# Reshaping an antibody against an Ignavibacteria monooxygenase

The starting design is an antibody Fv set against a helical face and neighbouring strands of its target, an antibiotic biosynthesis monooxygenase from Ignavibacteria.

Target: MNILRITALANPEKELELKQALKSALDKTSRFEGVKNCCCKSIFEENIFHVEQEWESSSSLQSYLNSKEFQFLIGAITVLGELIEQKIINATSVEEIQ

Starting design: VH: EVQLQESGPGLVKPSETLSLTCTVSGFSISNYIISWVRQPPGKGLEWLGVMSGFGFIDYNSVFKSRLTISKDNSKNQVSLKLSSVTAADTAVYYCARVNTQIRTPEYWGQGTLVTVSS VL: DIVLTQSPDSLAVSLGERATINCRASESLYRYGRLLLHWFQQKPGQPPKLLIYRASNRASGIPDRFSGSGSRTDFTLTISSLQAEDVAVYYCHQTLRSPRTFGGGTKVEIK

The predicted pose of the binder on its target:
């Protein structure tokens, strides 16, 4: 399982605009071939956004990273805020705790 | 090779609109962030704003009421317009490509002098 | 707005001697493990050139004699052994908060 995780911090007075741009970016990503799940949430701070995307394969994620959809996402974050973290997590197994 | 080149009229009358174009080569503006920075003669650097290839913009609030940044992806150009100019707007105007990983301009154009004079 | 105050305004240093330039920010430039302060060199008639990013990282192609340090509000650019080609104006630049401001500059000359 390949997970792209991004943490973004909105510039002052840009929180709503960044939120709207991230919603649009999620919509664009949700149509991309090979994505399993996309979410964006802000749990404790209205100016901090966590984007998480699950990808079927490394090749589909790599295609996305070279896409205009990804450039839209990064453009929004770096103009309206700051990219704090971006990383790819390669999980070999996932187990539900029951 | 990454290159940026500013162009414009050189001389603008007070109260009119200053209009500049940044033409780039070696990369597509659709994939990068462009910053505008100016420098009055003998003075320091002033940040004007940034634009992404998809039209997200952040203006310096001091200039926001007079400043418009726009783009034309097909021509690989970013434009700057500053309305209601005065002599204080006389400066060398630079465009620069921002490195998004480090959040700072990395490649700069040569700059173009704009003089506001009657 | 974040004000960046550079000192001194000008500095005359003998060839091979150390030059030290200070930049003080009106608020902390520390955010999530990063110091969002950068240094630029501008030679006469040329555009600015990136020297140091994130307080202490040399940009590609920048000689080892250039180093940066600092914390939260107080930052220093050091040229350990001044060369003739280092005659320029040096600017600090912050990218934490809009507007992304520059310092007033420090002119470095040969004594």
């Amino acid at each position: 399982m390949n997970i792209l995780r991004i943490t973004a911090l909105a510039n002052p007075e840009k929180e709503l605009e960044l939120k709207q741009a991230l919603k649009s970016a999620l919509d664009k990503t949700s149509r991309f071939e090979g994505v399993k799940n996309c979410c964006c949430k802000s749990i404790f701070e209205e100016n901090i956004f966590h984007v998480e995307q699950e990808w079927e394969s490394s090749s589909s994620l790599q295609s996305y990273l070279n896409s205009k959809e990804f450039q839209f996402l990064i453009g929004a974050i770096t103009v309206l805020g700051e990219l704090i973290e971006q990383k790819i997590i390669n999980a070999t197994s996932v187990e539900e705790i029951q | 090779e990454v290159q940026l080149q500013e162009s414009g009229p050189g001389l603008v009358k007070p109260s009119e609109t200053l209009s500049l174009t940044c033409t780039v080569s070696g990369f597509s503006i659709s994939n990068y962030i462009i910053s505008w920075v100016r420098q009055p003669p003998g003075k320091g650097l002033e940040w004007l704003g940034v634009m992404s290839g998809f039209g997200f913009i952040d203006y310096n609030s001091v200039f926001k009421s007079r400043l418009t940044i726009s783009k034309d992806n097909s021509k690989n150009q970013v434009s700057l317009k500053l309305s209601s100019v005065t002599a204080a707007d006389t400066a060398v105007y630079y465009c620069a490509r921002v490195n998004t990983q480090i959040r700072t301009p990395e490649y700069w154009g040569q700059g173009t002098l704009v003089t506001v004079s009657s | 707005d974040i004000v960046l105050t550079q000192s001194p305004d000008s500095l005359a240093v003998s060839l091979g001697e150390r030059a030290t330039i200070n930049c003080r920010a009106s608020e902390s430039l520390y955010r999530y493990g990063r110091l969002l302060l950068h240094w630029f060199q501008q030679k006469p008639g040329q555009p600015p050139k990136l020297l140091i990013y994130r307080a202490s990282n040399r940009a590609s192609g920048i000689p080892d004699r250039f180093s940066g340090s600092g914390s939260r509000t107080d930052f220093t650019l050091t040229i350990s052994s001044l060369q003739a080609e280092d005659v320029a104006v040096y600017y600090c630049h912050q990218t934490l908060r809009s507007p992304r401001t520059f310092g007033g500059g420090t002119k470095v000359e040969i004594k």

All structures and binding outcomes here are computed, not measured. H: and L: mark the antibody's heavy and light chains, each numbered sequentially; unprefixed residues belong to the target.

In CDR-H2, H:F54 and H:F56 cover a largely hydrophobic patch around F72 and V79. H:R103 in CDR-H3 reaches G81 and E82, while CDR-L1 lies over L9 and I84. Each mutant is built on and compared with the template, the best design so far.

## Mutant 1

With H:N31I, H:I57L, H:R103N and L:R34K, computed binding goes up. H:N103 keeps the arginine's hydrogen bond to the G81 backbone and adds bonds to E82 and the T78 backbone. H:I31 in CDR-H1 packs more closely on Q71, while H:L57 stays peripheral. L:K34 still touches I84 but loses the E82 salt bridge and backbone bonds. No replacement can be credited alone; all enter the template.

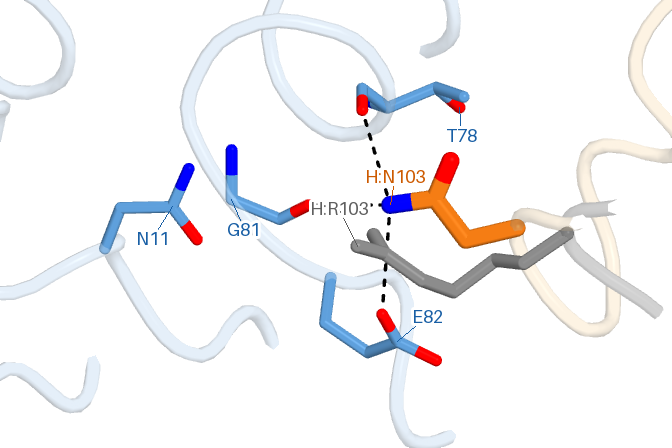
H:R103N beside N11, T78, G81 and E82, with the old side chain gray, the new one orange and target residues blue. Each close-up shows one of several predicted models, with close polar atoms joined by dashes; the text counts only contacts that most of the models share.

## Mutant 2

Computed binding goes down with H:S52D, H:T100I, H:Q101N and L:K34Y. In CDR-H3, H:I100 keeps I74 but loses T78, and H:N101 gives up a faint contact. L:Y34 leaves I84. H:D52 brings a charge against G75 and V79, plausibly a poor match for that nonpolar surface. The template stays.

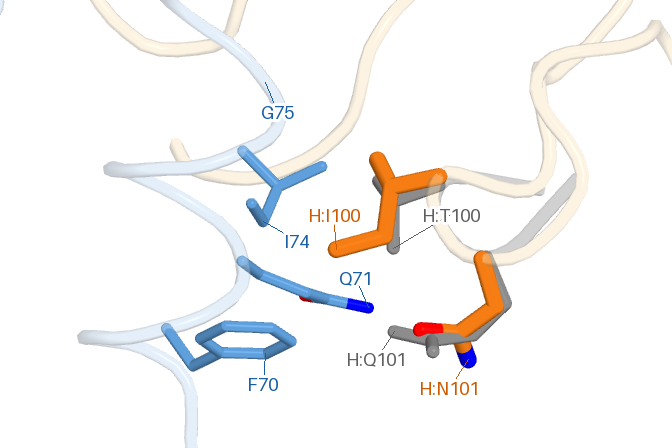
H:T100I and H:Q101N near F70, Q71, I74 and G75, with the old binder laid onto the new pose.

## Mutant 3

H:F54Y, H:F56V, H:V98A and L:R54Y leave computed binding about level. H:Y54 adds a hydrogen bond to Q71, and the smaller H:V56 trades A21 for L80. H:A98 no longer grazes T78. In CDR-L2, L:Y54 swaps the E82 salt bridge for a hydrogen bond and releases the L83 backbone. Gains and losses may cancel; nothing is kept.

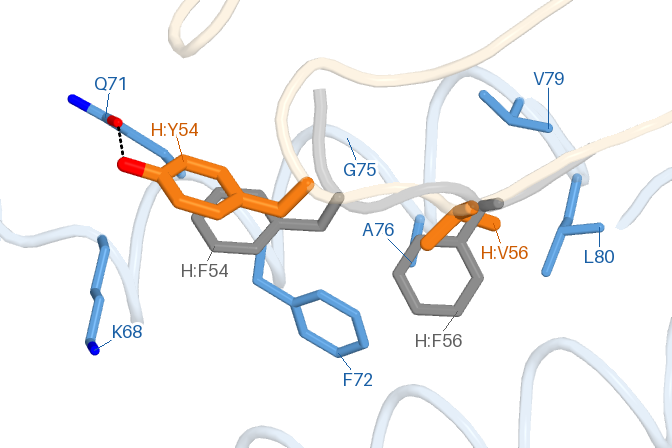
H:F56V and H:F54Y among K68, Q71, F72, G75, A76, V79 and L80.

## Mutant 4

Pairing H:V50S with L:S98D sends computed binding sharply down, and no reliable pose emerges. In the template, H:V50 of CDR-H2 packs on V79 and L:S98 of CDR-L3 brushes N11 and E13. Serine may weaken the hydrophobic contact, or aspartate may repel E13. Both are dropped.

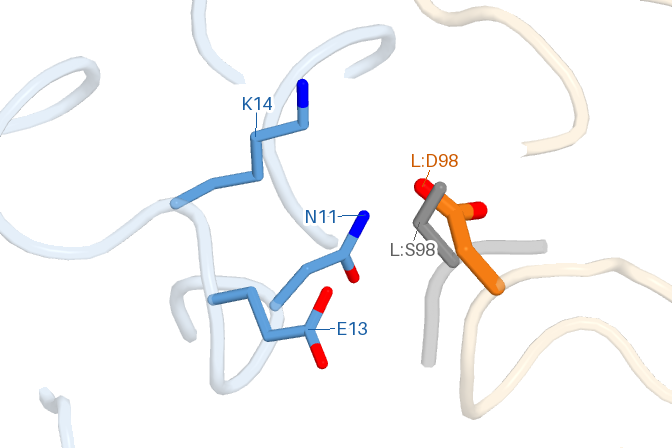
L:S98D near N11, E13 and K14.

## Mutant 5

For H:S52D, H:T100I, H:N103T and L:Y32F, computed binding falls steeply and the pose is uncertain. The first two also appear in mutant 2. The others alter H:N103's hydrogen-bonding amide and remove the hydroxyl from L:Y32, which lies on T7, I48 and I84. The cause cannot be isolated, and the template stands.

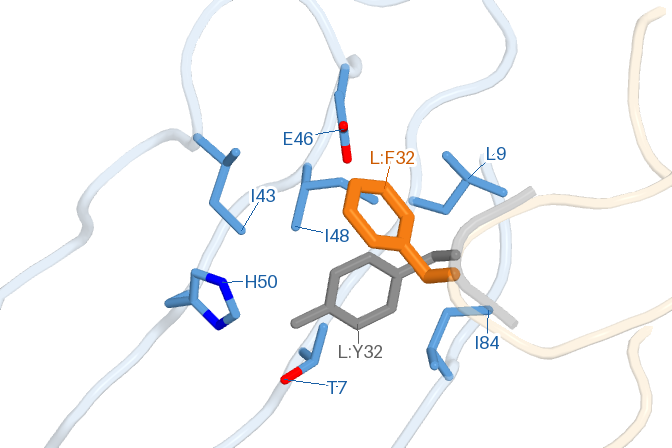
L:Y32F near T7, L9, I43, E46, I48, H50 and I84, with the mutant laid onto the earlier pose.

## Mutant 6

L:L36I alone raises computed binding. This CDR-L1 position packs on E82 before and after, but L:Y32 now reaches H50, and L:T95 and L:L96 gain backbone hydrogen bonds to N11. Isoleucine branches closer to the backbone, which may settle the neighbouring loops. This becomes the template.

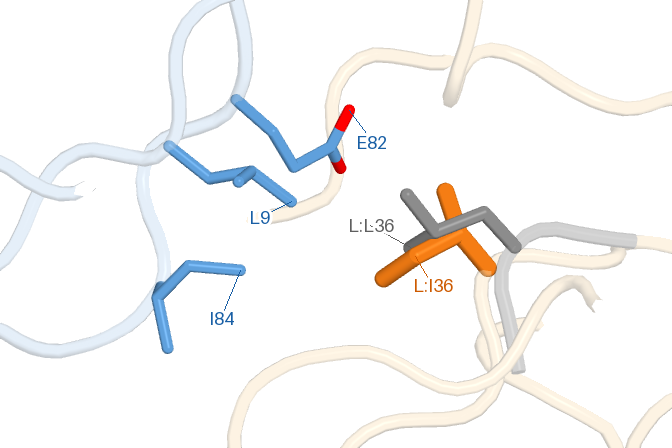
L:L36I beside L9, E82 and I84.

## Mutant 7

Computed binding drops with H:L57F and L:L96R. The phenylalanine, like the leucine, only skims V79 and L80, while L:R96 in CDR-L3 loses the backbone bond to N11. Elsewhere, packing on E82 and T7 is lost, suggesting that the larger side chains disturb the fit. Neither is kept.

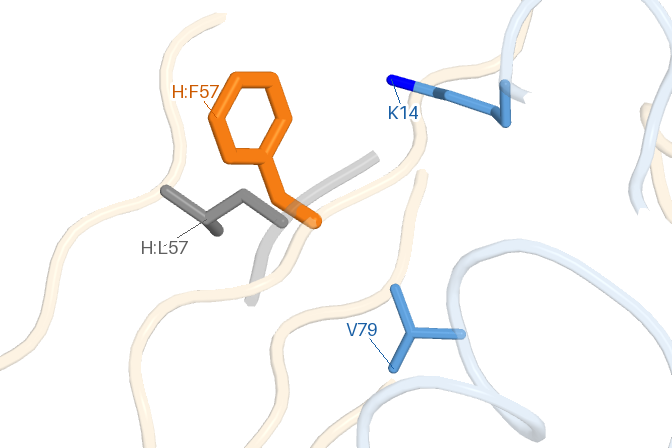
H:L57F near K14 and V79.

## Mutant 8

On its own, H:F54L lowers computed binding. Leucine keeps F72 and picks up K28 but leaves K68 and Q71, and neighbouring H:F56 loses F72 and V79. A broad aromatic ring probably helps seat CDR-H2 on the helix. Phenylalanine stays.

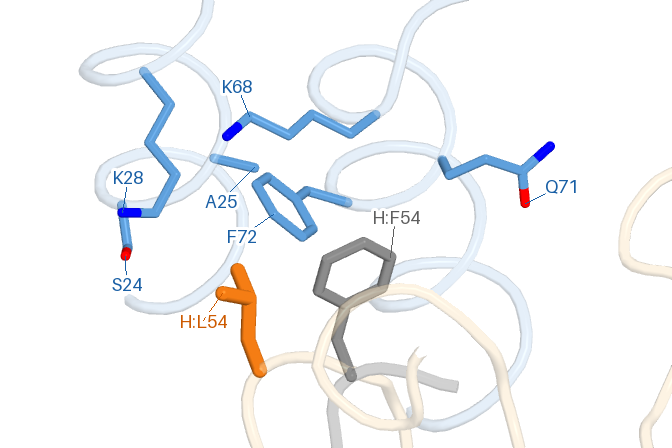
H:F54L among S24, A25, K28, K68, Q71 and F72.

## Mutant 9

Combining H:F56Y, H:D58I, L:I36V and L:L96V takes computed binding far down, leaving no dependable pose. Isoleucine cannot form H:D58's salt bridge with K14, and tyrosine brings a hydroxyl to the hydrophobic patch around A21, A76 and V79. The valines shorten side chains near E82 and N11. Any of these could contribute; all are discarded.

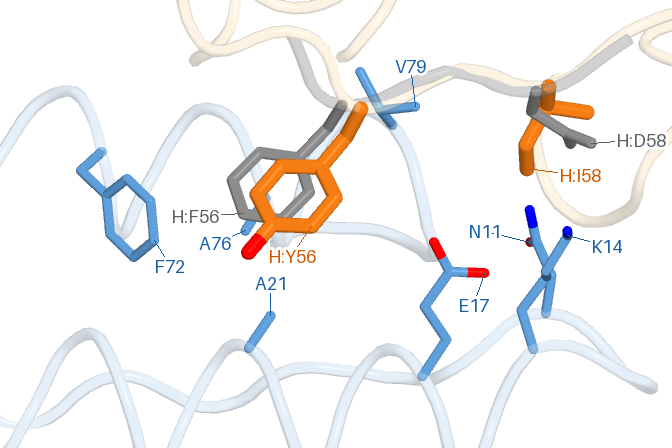
H:F56Y and H:D58I near N11, K14, E17, A21, F72, A76 and V79.

## Mutant 10

With L:K34W, computed binding goes down. Tryptophan keeps the packing on I84 and even adds a hydrogen bond to its backbone, but L:R31 loses its bond to the E46 backbone. Together with tyrosine in mutant 2, this hints that a bulky ring suits this part of CDR-L1 poorly. Lysine stays.

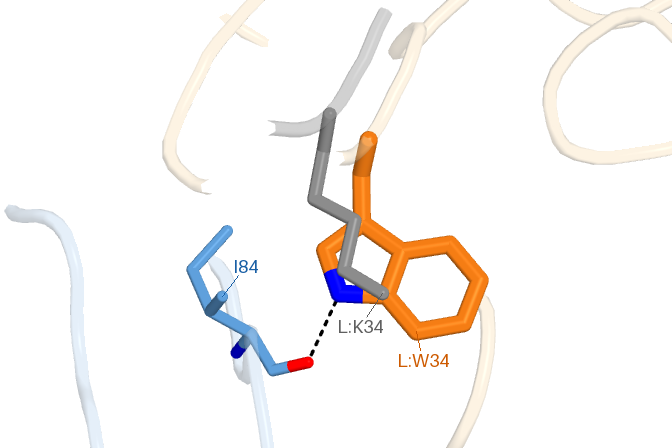
L:K34W beside I84.

## Mutant 11

H:I33V and L:Y30L move computed binding up. In CDR-H1, the shorter valine packs on T78 as isoleucine did, and neither residue at L:30 makes steady target contact. The CDR-L3 backbone bonds to N11 disappear, so the contacts do not explain the gain. Both replacements join the template.

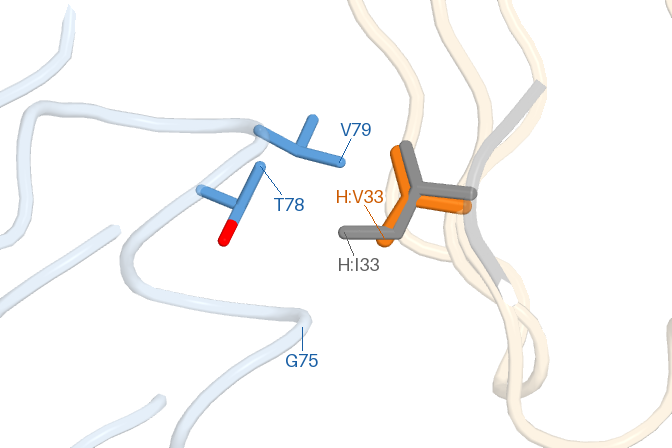
H:I33V near G75, T78 and V79.

## Mutant 12

Computed binding declines with H:Q101N and L:R97K. H:N101 gains a hydrogen bond to Q86, which glutamine only grazed. In CDR-L3, L:K97 still packs on P12 but loses the E13 salt bridge, and L:S98 also releases E13. Either replacement could be responsible, and the template is unchanged.

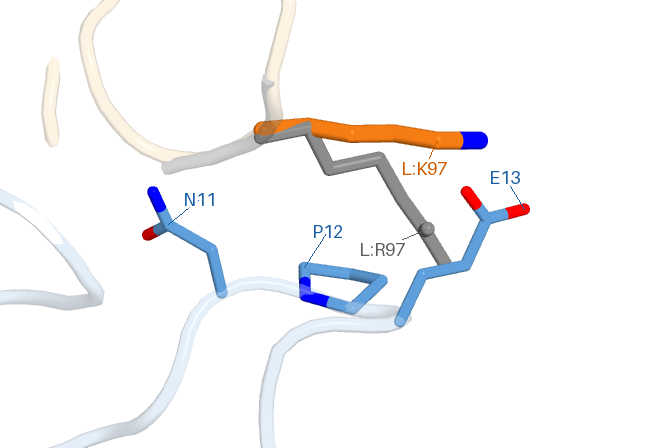
L:R97K beside N11, P12 and E13.

## Mutant 13

H:V98I makes no appreciable difference to computed binding. Both side chains merely brush T78 from CDR-H3, so the extra carbon seems to find nothing to fill. Valine stays.

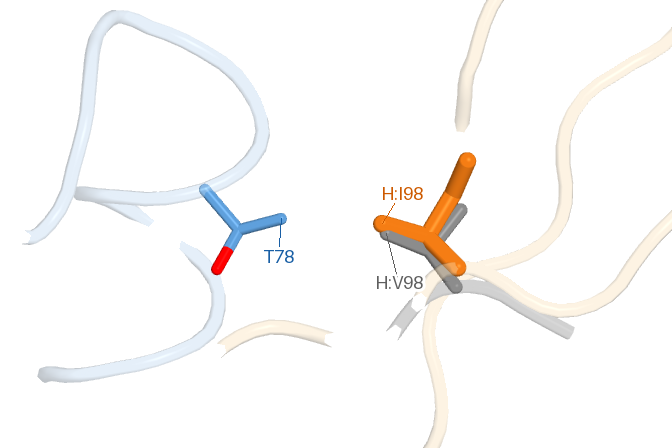
H:V98I near T78.

## Mutant 14

Computed binding holds steady with L:Y32L. Leucine loses T7 and H50 but keeps I48 and I84, suggesting that covering these hydrophobic strand residues is enough. The template retains tyrosine.

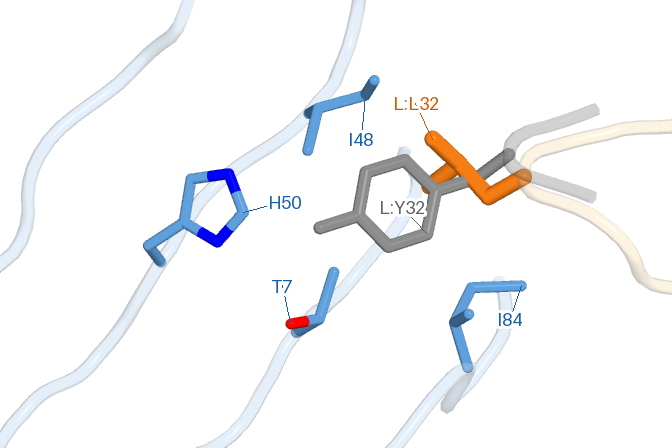
L:Y32L among T7, I48, H50 and I84.

## Mutant 15

Together, L:Y32L and L:R97K leave computed binding roughly unchanged. Leucine again covers I48 and I84, and the E13 contacts vanish as in mutant 12. Their loss is tolerated here, which points to H:Q101N as the likelier cause of that earlier drop, despite its new hydrogen bond. Neither replacement is adopted.

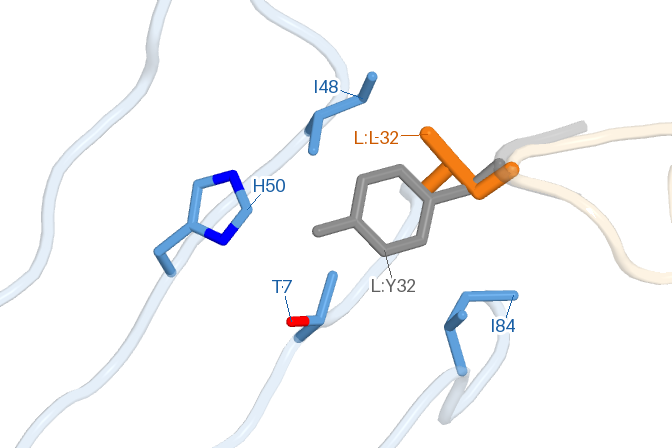
L:Y32L in the paired mutant, beside T7, I48, H50 and I84.

## Mutant 16

H:L57T, H:N103S, L:Y32F and L:I36L bring computed binding far down. H:S103 bonds to E82 but no longer to the T78 and G81 backbone, perhaps because it is too short. L:F32 keeps only I48 and I84, and L:L36 reverses an earlier gain. H:T57 adds a backbone bond to K14, but the salt bridges to K14 and E13 are lost. Blame cannot be assigned singly, and the template stands.

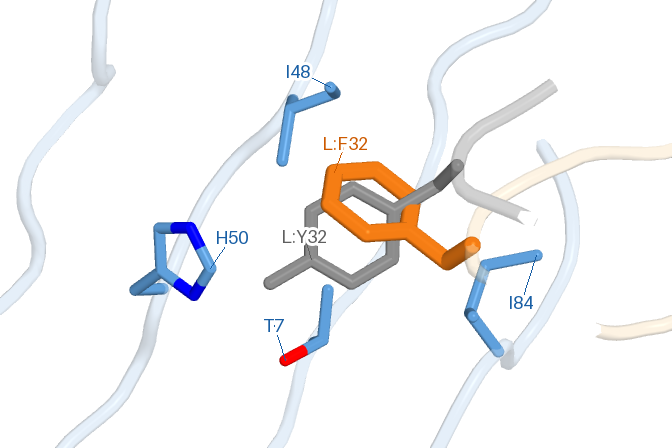
L:Y32F near T7, I48, H50 and I84.

## Mutant 17

With H:T104V, computed binding stays about the same. Neither residue at this CDR-H3 position touches the target steadily, so exchanging a hydroxyl for a methyl probably matters little. Threonine stays.

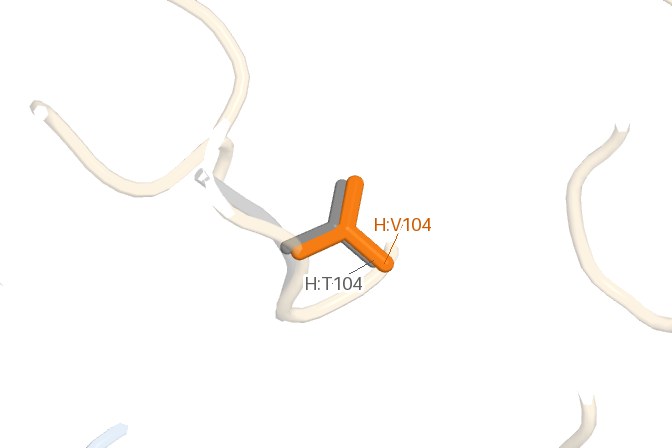
H:T104V, with no target residue close enough to draw.

## Mutant 18

H:F54Y alone leaves computed binding level. Tyrosine packs on K68, Q71 and F72 just as phenylalanine does. Set against the drop with leucine, this suggests that the ring matters and the hydroxyl is optional. The template is unchanged.

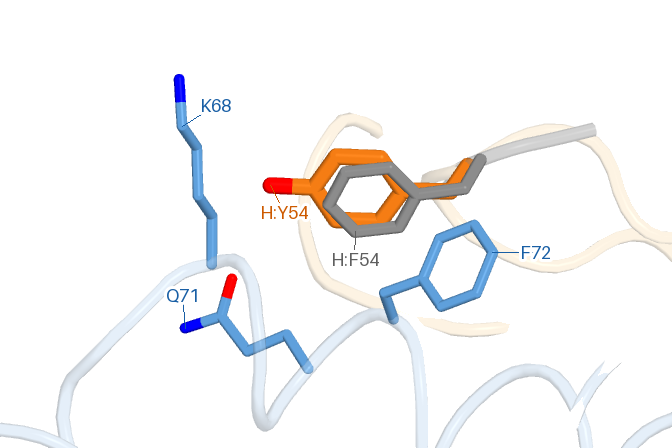
H:F54Y against K68, Q71 and F72.

## The resulting design

The best design is mutant 11, carrying H:N31I, H:I33V, H:I57L, H:R103N, L:Y30L, L:R34K and L:L36I. Its computed binding is far above that of the start, though the predicted interface is only moderately confident.

Final design: VH: EVQLQESGPGLVKPSETLSLTCTVSGFSISIYVISWVRQPPGKGLEWLGVMSGFGFLDYNSVFKSRLTISKDNSKNQVSLKLSSVTAADTAVYYCARVNTQINTPEYWGQGTLVTVSS VL: DIVLTQSPDSLAVSLGERATINCRASESLLRYGKLILHWFQQKPGQPPKLLIYRASNRASGIPDRFSGSGSRTDFTLTISSLQAEDVAVYYCHQTLRSPRTFGGGTKVEIK

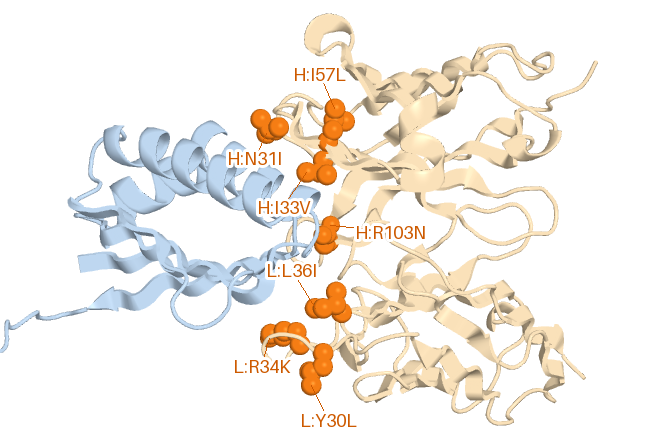
The whole final complex, with the target pale blue, the binder pale orange and side chains that differ from the start as orange spheres.

## What this target wants

On the helical face, the predictions favor an aromatic ring at H:54 against K68, Q71 and F72, with hydrophobic side chains at H:50 and H:56 over V79. On the strands, they favor tyrosine or leucine at L:32 covering I48 and I84, and isoleucine over leucine at L:36.

The polar contacts centre on E82. The best design engages it with L:R54 and H:N103, whose amide also bonds to the T78 and G81 backbone, and it pairs H:D58 with K14. Evidence for these, and for H:50 and H:56, comes only from combined replacements. H:98 and H:104 tolerate the conservative changes tried, and the L:R97 salt bridge appears dispensable.

The predictions disfavor leucine at H:54 and tryptophan at L:34. More tentatively, they argue against acids facing V79 or E13, shortening H:Q101 or H:N103, and placing polar groups on the hydrophobic patch.